Scientist: The target is an immunity 53 family protein from Chitinophagaceae, and the sequence may be only one domain of it. The binder is a 92-residue minibinder.
Target sequence: MISWIEQWFFENCDGYWEHENSISIQTSDNPGWIVEIDLSNTQLQDLSIPYSVIEISDRDWIGYSVVNKKFTGVGDIFKLEKIIELFKTLVDKYTGFQ
Starting binder: SPMSPLERFLNRLDRADIMLARLPADVSDEDFDRQEDAAVEILKAAADALSLEEVRVARRLVEGAGDSEYALDLLDIIEDYVAERDARRAAQ

In silico complex, binder last:
């Protein structure tokens, strides 16, 4: 997943986009991960997905939304890679990137 | 180790608060309401395992913590949902 997100970011770089668009990874006090990806001027910029969560247990859960040109993924402390994989699923579904 | 239904509800409430707090600052009222509605449906499912008294305990815990942006607003909706559920059951 790390190599994939690196390649996705590379493919969007054009000398302008990367100065205004970011990928942010933060810890939450729940505890877990918050992954935010700016979608402005990408093929995903018009995507709108309401908040959803899959919760198998208190320590096994993942949720996300896509709102106003922003992907927000959240999950438990073992979900960082799974959140990036979820984002990859959206890219695969709504774009030609592979 | 198993968590109580109340602990599980509180975790879902905190997760919903985090998600709503991370929405873009310029989100439209309409888009915000859609995200809030989605969060509310998740919370209703978790609240089906709670009594009204347990929802009121959850409110007191959130008030005591004092660090939520949206959790009390969500709890207003959930308390009404549970009260209506209980009223319908009592009328049957």
């Amino acid at each position: 997943m790390i190599s994939w997100i690196e390649q996705w970011f590379f493919e969007n770089c054009d000398g302008y986009w990367e100065h205004e668009n970011s990928i942010s990874i933060q810890t939450s006090d729940n505890p877990g991960w918050i992954v935010e990806i700016d979608l402005s001027n990408t093929q995903l910029q018009d995507l709108s997905i309401p908040y959803s969560v899959i919760e198998i247990s208190d320590r096994d859960w993942i949720g996300y939304s896509v709102v106003n040109k922003k992907f927000t993924g959240v999950g438990d402390i073992f979900k960082l890679e799974k959140i990036i994989e979820l984002f990859k699923t959206l890219v695969d579904k709504y774009t030609g990137f592979q | 180790s198993p968590m109580s239904p109340l602990e599980r509800f509180l975790n879902r409430l905190d997760r919903a608060d985090i998600m709503l707090a991370r929405l873009p600052a310029d989100v439209s009222d309409e888009d915000f309401d859609r995200q809030e509605d989605a969060a509310v449906e998740i919370l209703k499912a978790a609240a089906d395992a709670l009594s009204l008294e347990e929802v009121r305990v959850a409110r007191r815990l959130v008030e005591g913590a004092g660090d939520s942006e949206y959790a009390l607003d969500l709890l207003d909706i959930i308390e009404d949902y549970v009260a209506e559920r209980d009223a319908r059951r009592a009328a049957q």
What does the site look like?

Colleague: On the target it is mostly strands with a few loops, and it has two characters. One part is greasy and aromatic: Tyr51, Tyr64, Trp61, Ile34 and Val67. The other is acidic: Glu36, Glu55, Asp58 and Asp29. The binder answers with its first two helices. From helix 1, Met19 reaches Tyr51 and Tyr64, while Arg12, Arg15 and Arg22 form salt bridges with the target's glutamates. From helix 2, Ala38, Ala39 and Ile42 rest against Tyr51. One awkward spot is Asp29 of the target, which has the binder's Asp14 and Asp67 nearby, all negatively charged.

Scientist: How solid is all this?

Colleague: Both the structures and the binding outcomes come from computed models of the two proteins together; none of it is measured. Each mutation is compared with the working design, which changes only when a variant is predicted to do better.

Scientist: Start with helix 1. R15Q would impair recognition of the target. True?

Colleague: True, recognition is predicted to be impaired, and by a lot. In the working design, Arg15 forms a salt bridge with the target's Glu55, hydrogen-bonds to Asn30 and to the backbone of Asp58, and lies against Trp61. With Gln15 the model no longer settles on a reliable placement, so there are no new contacts to read. My inference is that glutamine, being uncharged, gives up the pairing with Glu55 and offers nothing comparable in return. Arg15 stays.

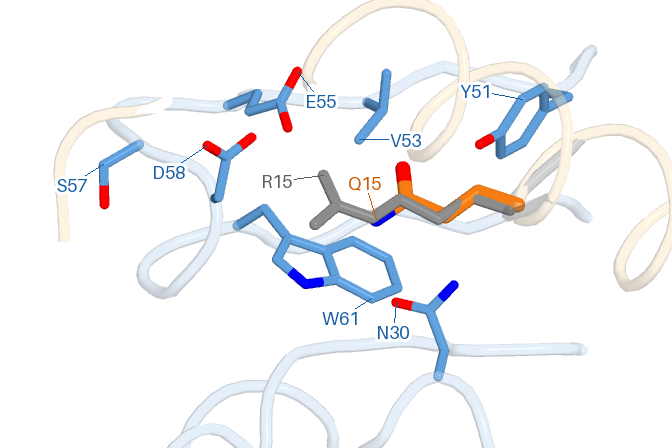
R15Q in close-up, with the old side chain in gray, the new one in orange and target residues including Glu55, Asp58 and Trp61 in blue, the variant being laid onto the earlier design's pose. Throughout, dashed lines are the polar contacts of just the one model drawn; the discussion ignores those that don't recur across predictions.

Scientist: Should R22E be considered a gain-of-binding variant?

Colleague: No, it is predicted to lose binding, again by a large margin. Arg22, near the end of helix 1, pairs its charge with the target's Glu36, and its backbone hydrogen-bonds to Lys70. Glutamate puts a negative charge where a positive one faced Glu36, so repulsion is the likely problem. The model gives no dependable position for Glu22. The working design keeps Arg22.

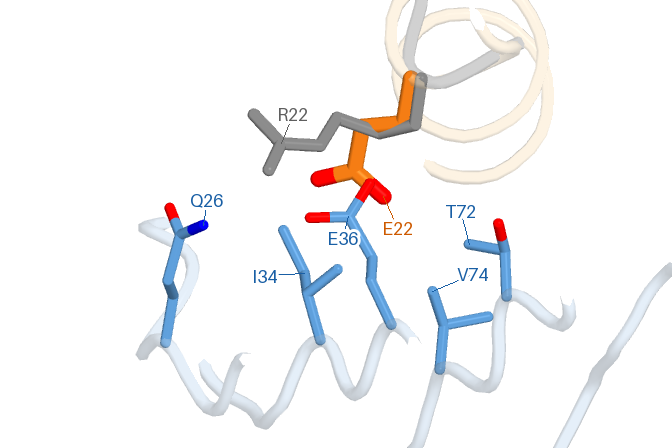
R22E laid onto the earlier design's pose, with target residues including Gln26, Ile34 and Glu36.

Scientist: Does A16I improve binding to the target?

Colleague: No, it's predicted to be roughly neutral. Ala16, also on helix 1, only grazes the target's Tyr51, and Ile16 does the same. Elsewhere, the binder's Arg8 picks up a salt bridge with Asp58, while Ala38 and Ala39 lose their contacts with Tyr51. Those shifts may offset one another, though that is a guess. The mutation isn't carried forward.

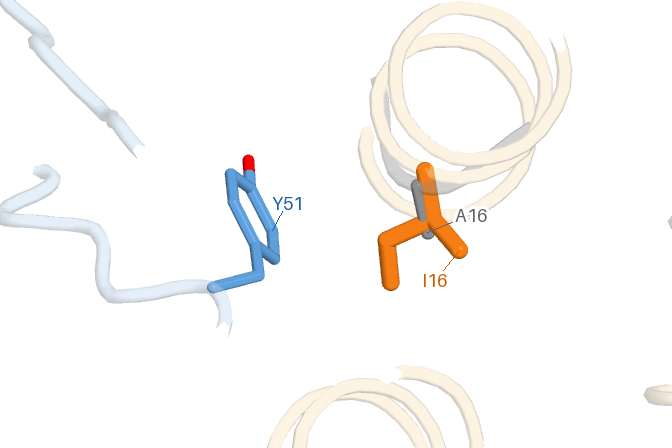
A16I in close-up beside the target's Tyr51.

Scientist: Back to position 15. Characterise the effect of R15K on binding to the target.

Colleague: Unfavourable: binding is expected to suffer, though less drastically than with glutamine. Lysine keeps the positive charge, yet the modelled interface is still not trustworthy. So charge alone doesn't seem to replace what Arg15 does across Glu55, Asn30, Asp58 and Trp61. A plausible reason is that lysine's single amine supports fewer simultaneous polar contacts than arginine's larger charged group. Arg15 remains.

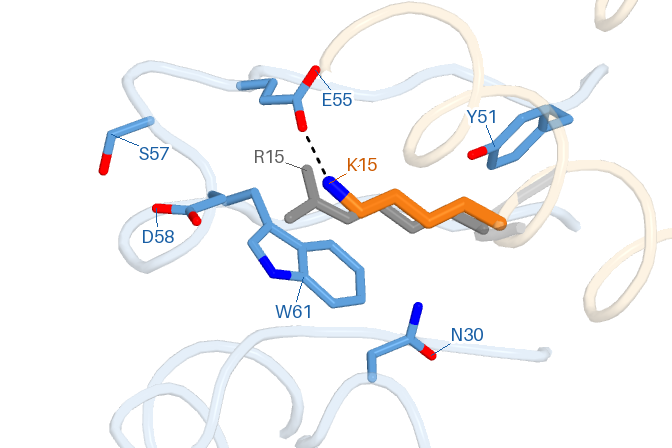
R15K in close-up, with target residues including Asn30, Glu55, Asp58 and Trp61.

Scientist: How should the D31M variant be ranked against the working design in binding the target?

Colleague: Below it, by prediction. Asp31 is on helix 2 and makes only marginal contact with the target's Val67. A greasy methionine near a valine might sound attractive, but the model can't place the variant with any certainty. The contacts don't explain the loss, so I'd leave the cause open. Asp31 is retained.

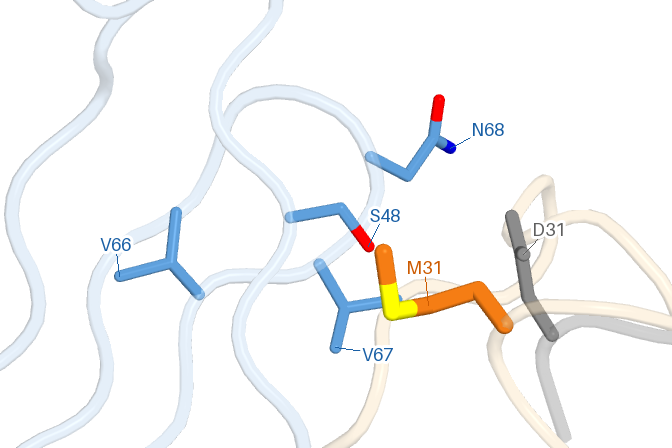
D31M laid onto the earlier design's pose, near the target's Ser48, Val66, Val67 and Asn68.

Scientist: R22P would impair recognition of the target. True?

Colleague: True, the models expect recognition to be impaired, to a plain rather than a large degree. Arg22 again gives up its salt bridge with the target's Glu36, and proline has no charge to replace it. That missing pairing is the simplest inference, and it fits the glutamate result too. No reliable contacts can be assigned to Pro22, and the working design is unchanged.

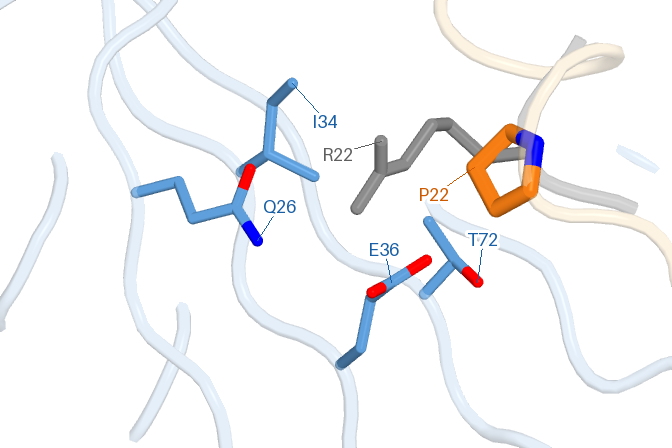
R22P in close-up, with the target's Gln26, Ile34, Glu36 and Thr72.

Scientist: Over to helix 2. Should A38I be considered a gain-of-binding variant?

Colleague: No, it's predicted to lose binding, and heavily. Ala38 sits directly against the target's Tyr51. Isoleucine is just as greasy but bulkier, and the model loses its grip on how the two proteins fit together. Crowding is the likely reason: the surface here seems to suit a small side chain. Ala38 stays put.

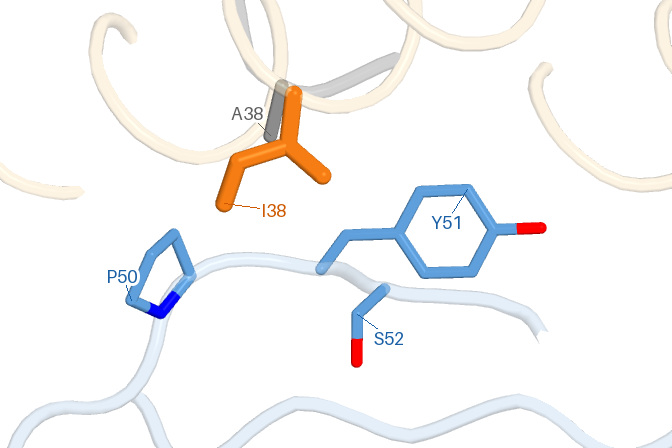
A38I laid onto the earlier design's pose, by the target's Pro50, Tyr51 and Ser52.

Scientist: Does R15E improve binding to the target?

Colleague: No, it makes predicted binding much worse. Arg15's partners include the target's Glu55, and glutamate there sets negative against negative. Repulsion is the natural inference. As with Gln15 and Lys15, the computed pose is too uncertain to supply replacement contacts. Position 15 goes on as arginine.

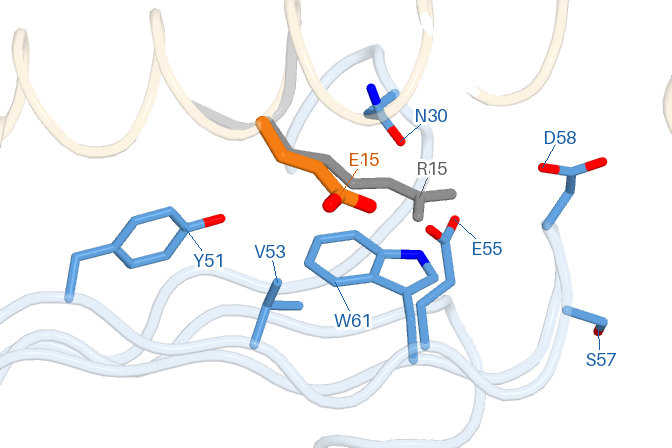
R15E laid onto the earlier design's pose, with target residues including Glu55, Asp58 and Trp61.

Scientist: Characterise the effect of D26S on binding to the target.

Colleague: Neutral: binding is predicted to be essentially unaltered. Asp26, in the loop after helix 1, hydrogen-bonds to the target's Asn68, and Ser26 does so too. Both side chains are polar, which probably explains the tolerance. Around it, Ile18 gains contact with Asn30 and Met19 with Ser65, while Leu23 loses Val67 and Ala39 loses Tyr51. With no predicted advantage, serine isn't adopted.

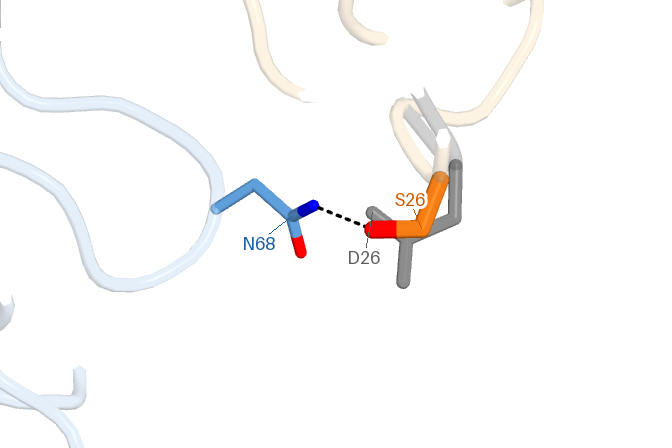
D26S in close-up beside the target's Asn68.

Scientist: How should the A16W variant be ranked against the working design in binding the target?

Colleague: Far below it, according to the predictions. Ala16 merely skims the target's Tyr51. Isoleucine was tolerated here, but tryptophan is much larger, and its modelled placement is unreliable. Size is the likely difference: there may be room for a modest side chain but not for this one. Ala16 is kept.

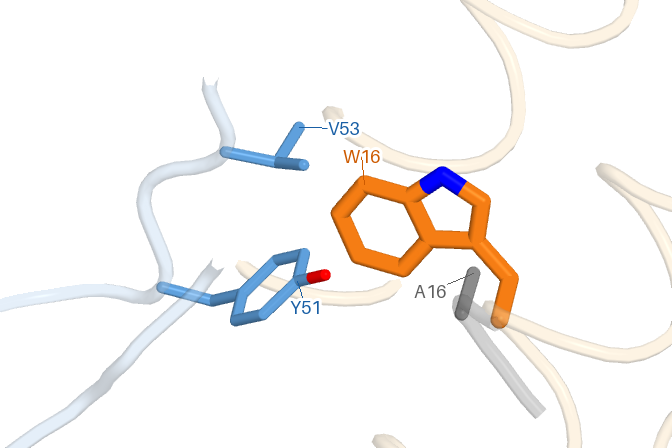
A16W in close-up, with the target's Tyr51 and Val53.

Scientist: R12Q would impair recognition of the target. True?

Colleague: True, recognition is predicted to be strongly impaired. Arg12, on helix 1, lies against the target's Glu55 and forms a salt bridge with it. Glutamine is polar but uncharged, so that pairing can't survive, which is probably a good part of the cost. The variant's own contacts can't be read with confidence. Arg12 remains in the working design.

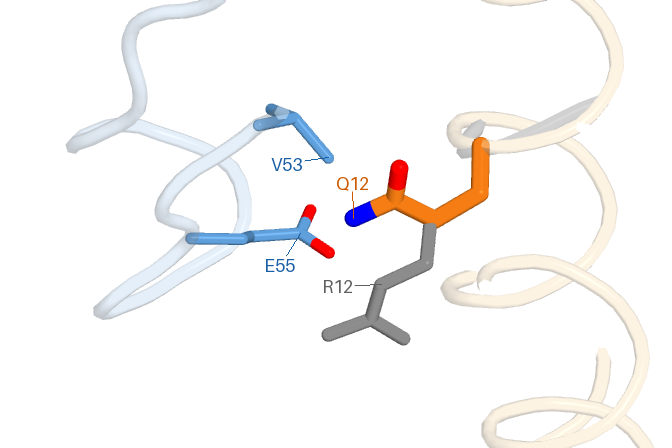
R12Q laid onto the earlier design's pose, by the target's Val53 and Glu55.

Scientist: Should N11Q be considered a gain-of-binding variant?

Colleague: Yes, it is predicted to gain binding. Asn11 hydrogen-bonds to the target's Asp58. Gln11 gives that up and just brushes Asn30 and Asp58, but the binder's Arg8 now forms a salt bridge with Asp58. A charged pair taking over from the lost hydrogen bond may account for the gain, though that's only an inference. The working design now carries Gln11.

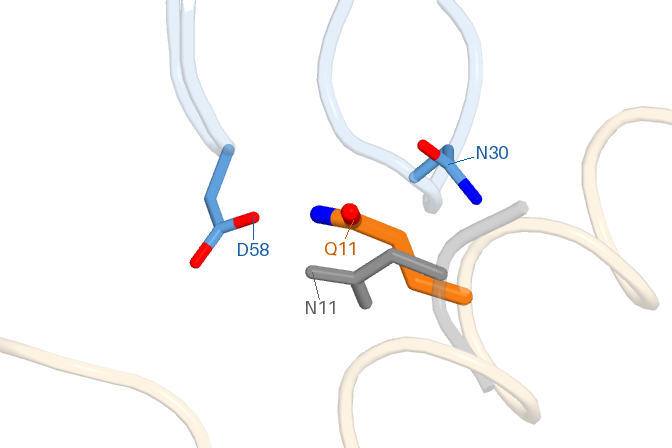
N11Q in close-up, with the target's Asn30 and Asp58.

Scientist: That brings Arg8 into play. Does R8L improve binding to the target?

Colleague: No, it makes predicted binding far worse. Arg8, near the start of helix 1, holds the new salt bridge with the target's Asp58. Leucine has no charge and can't keep it, which is the likeliest reason for the drop. The model offers no firm placement for Leu8. Arg8 stays, alongside Gln11.

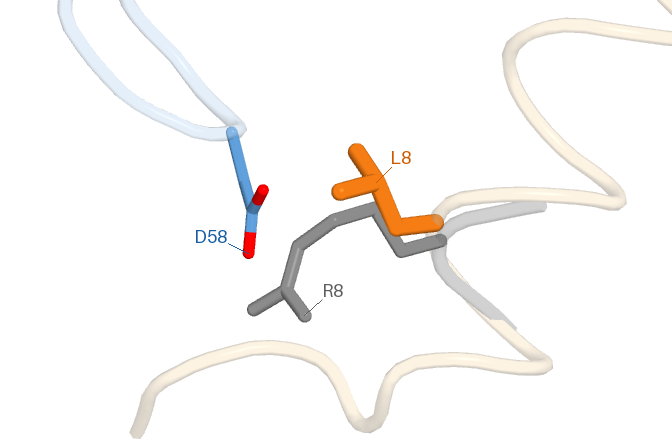
R8L laid onto the earlier design's pose, next to the target's Asp58.

Scientist: Characterise the effect of R34W on binding to the target.

Colleague: Unfavourable: binding is predicted to suffer badly. Arg34, on helix 2, hydrogen-bonds to the target's Ser48. Tryptophan swaps a flexible, charged side chain for a bulky aromatic one, and the modelled complex becomes unreliable. Poor accommodation of that bulk is a reasonable guess, no more. The working design holds on to Arg34.

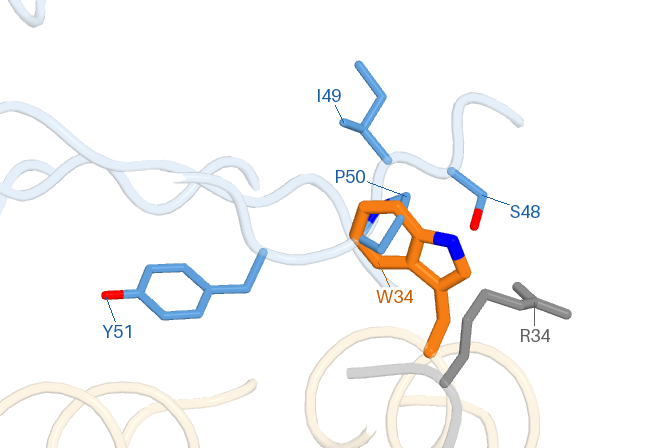
R34W laid onto the earlier design's pose, by the target's Ser48, Ile49, Pro50 and Tyr51.

Scientist: How should the G64A variant be ranked against the working design in binding the target?

Colleague: Above it, by prediction. Position 64 is on helix 3 and has no lasting contact with the target, either as glycine or as alanine. The interface contacts therefore don't explain the gain. Alanine favors helix more than glycine does, so a steadier binder is possible, but that is an inference about the fold, not something seen at the interface. Ala64 joins Gln11 in the working design.

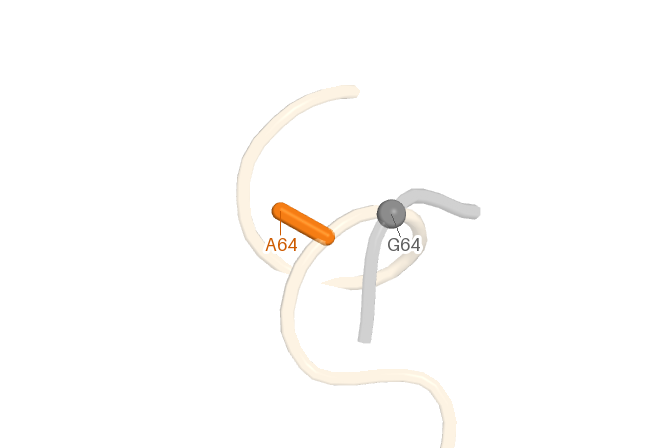
G64A in close-up, where no target residue is near enough to be drawn.

Scientist: R15F would impair recognition of the target. True?

Colleague: Not true; recognition is predicted to improve. Before the change, Arg15 pairs with the target's Glu55, hydrogen-bonds to the backbone of Asp58 and touches Trp61. Phe15 drops the polar contacts and instead lies against Asn30, Trp61, Val74 and Gly75. Gln11 now hydrogen-bonds to Trp61 and rests on it, and Arg12 touches it as well. There are losses: Met3 leaves Asp58, Arg12 gives up a salt bridge with Asp58, and Asp31 leaves Val67. The likely reason for the gain is that an aromatic side chain suits Trp61 and its neighbors well enough to outweigh the lost charge. Phe15 is carried forward.

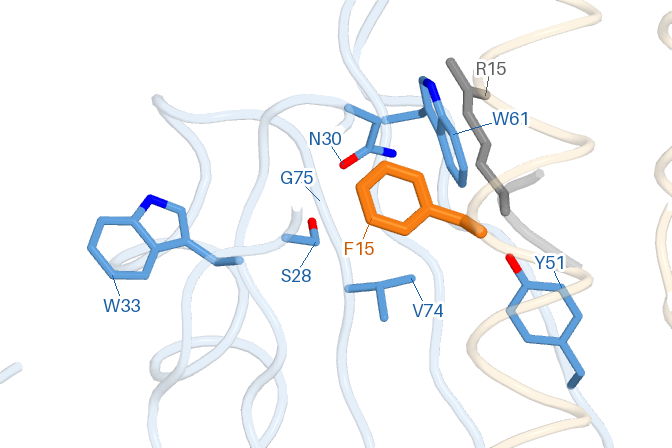
R15F in close-up, with target residues including Asn30, Trp61, Val74 and Gly75.

Scientist: So where does the working design end up?

Colleague: With N11Q, G64A and R15F together, it is the best of the series, and predicted to bind far better than the starting binder.
Final binder: SPMSPLERFLQRLDFADIMLARLPADVSDEDFDRQEDAAVEILKAAADALSLEEVRVARRLVEAAGDSEYALDLLDIIEDYVAERDARRAAQ

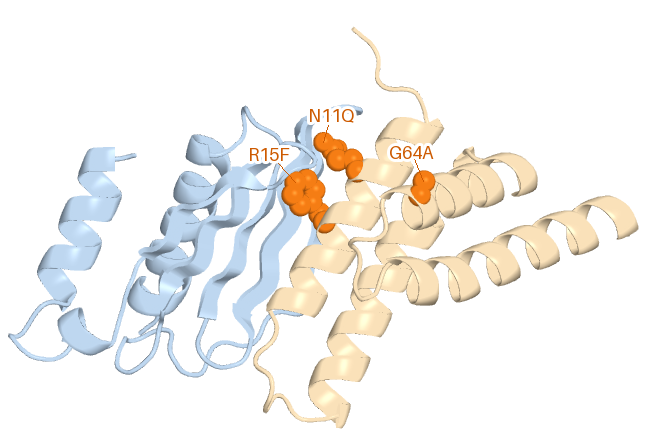
The whole final complex, with the target in pale blue, the binder in pale orange and the side chains that differ from the start shown as orange spheres.

Scientist: What does this target want from a binder?

Colleague: The predictions favor positive charge against its acidic residues and close, well-sized packing on its aromatic ones. In the final model, Arg8 and Arg12 both pair with the target's Glu55, and Arg22 pairs with Glu36. Every replacement tried at those three positions removes the charge, and every one is predicted to lose.

Scientist: And position 15?

Colleague: Phenylalanine is favored there, against Trp61. Glutamine, lysine and glutamate all fall short of arginine, but they were tried before Gln11 and Ala64 were in place, so the comparison with phenylalanine isn't quite like for like. Gln11 also works with Trp61 in the final model, though its own gain was predicted before that contact appeared.

Scientist: What about the Tyr51 side?

Colleague: Keep it greasy but watch the size. Ala38 should stay small, since isoleucine is predicted to fail. Position 16 tolerates isoleucine but not tryptophan. Met19, Ala39 and Ile42 also touch Tyr51, but they were never varied, so their value is inferred from contacts alone. At the edges, position 26 can be aspartate or serine beside Asn68, and Arg34 is better left than turned into tryptophan.

Scientist: What should be avoided?

Colleague: Acidic side chains facing Glu36 or Glu55, loss of the arginines at 8, 12 and 22, and oversized groups near Tyr51. Two results carry a caution: the loss from D31M and the gain from G64A are not explained by contacts, so neither supports a rule about the interface.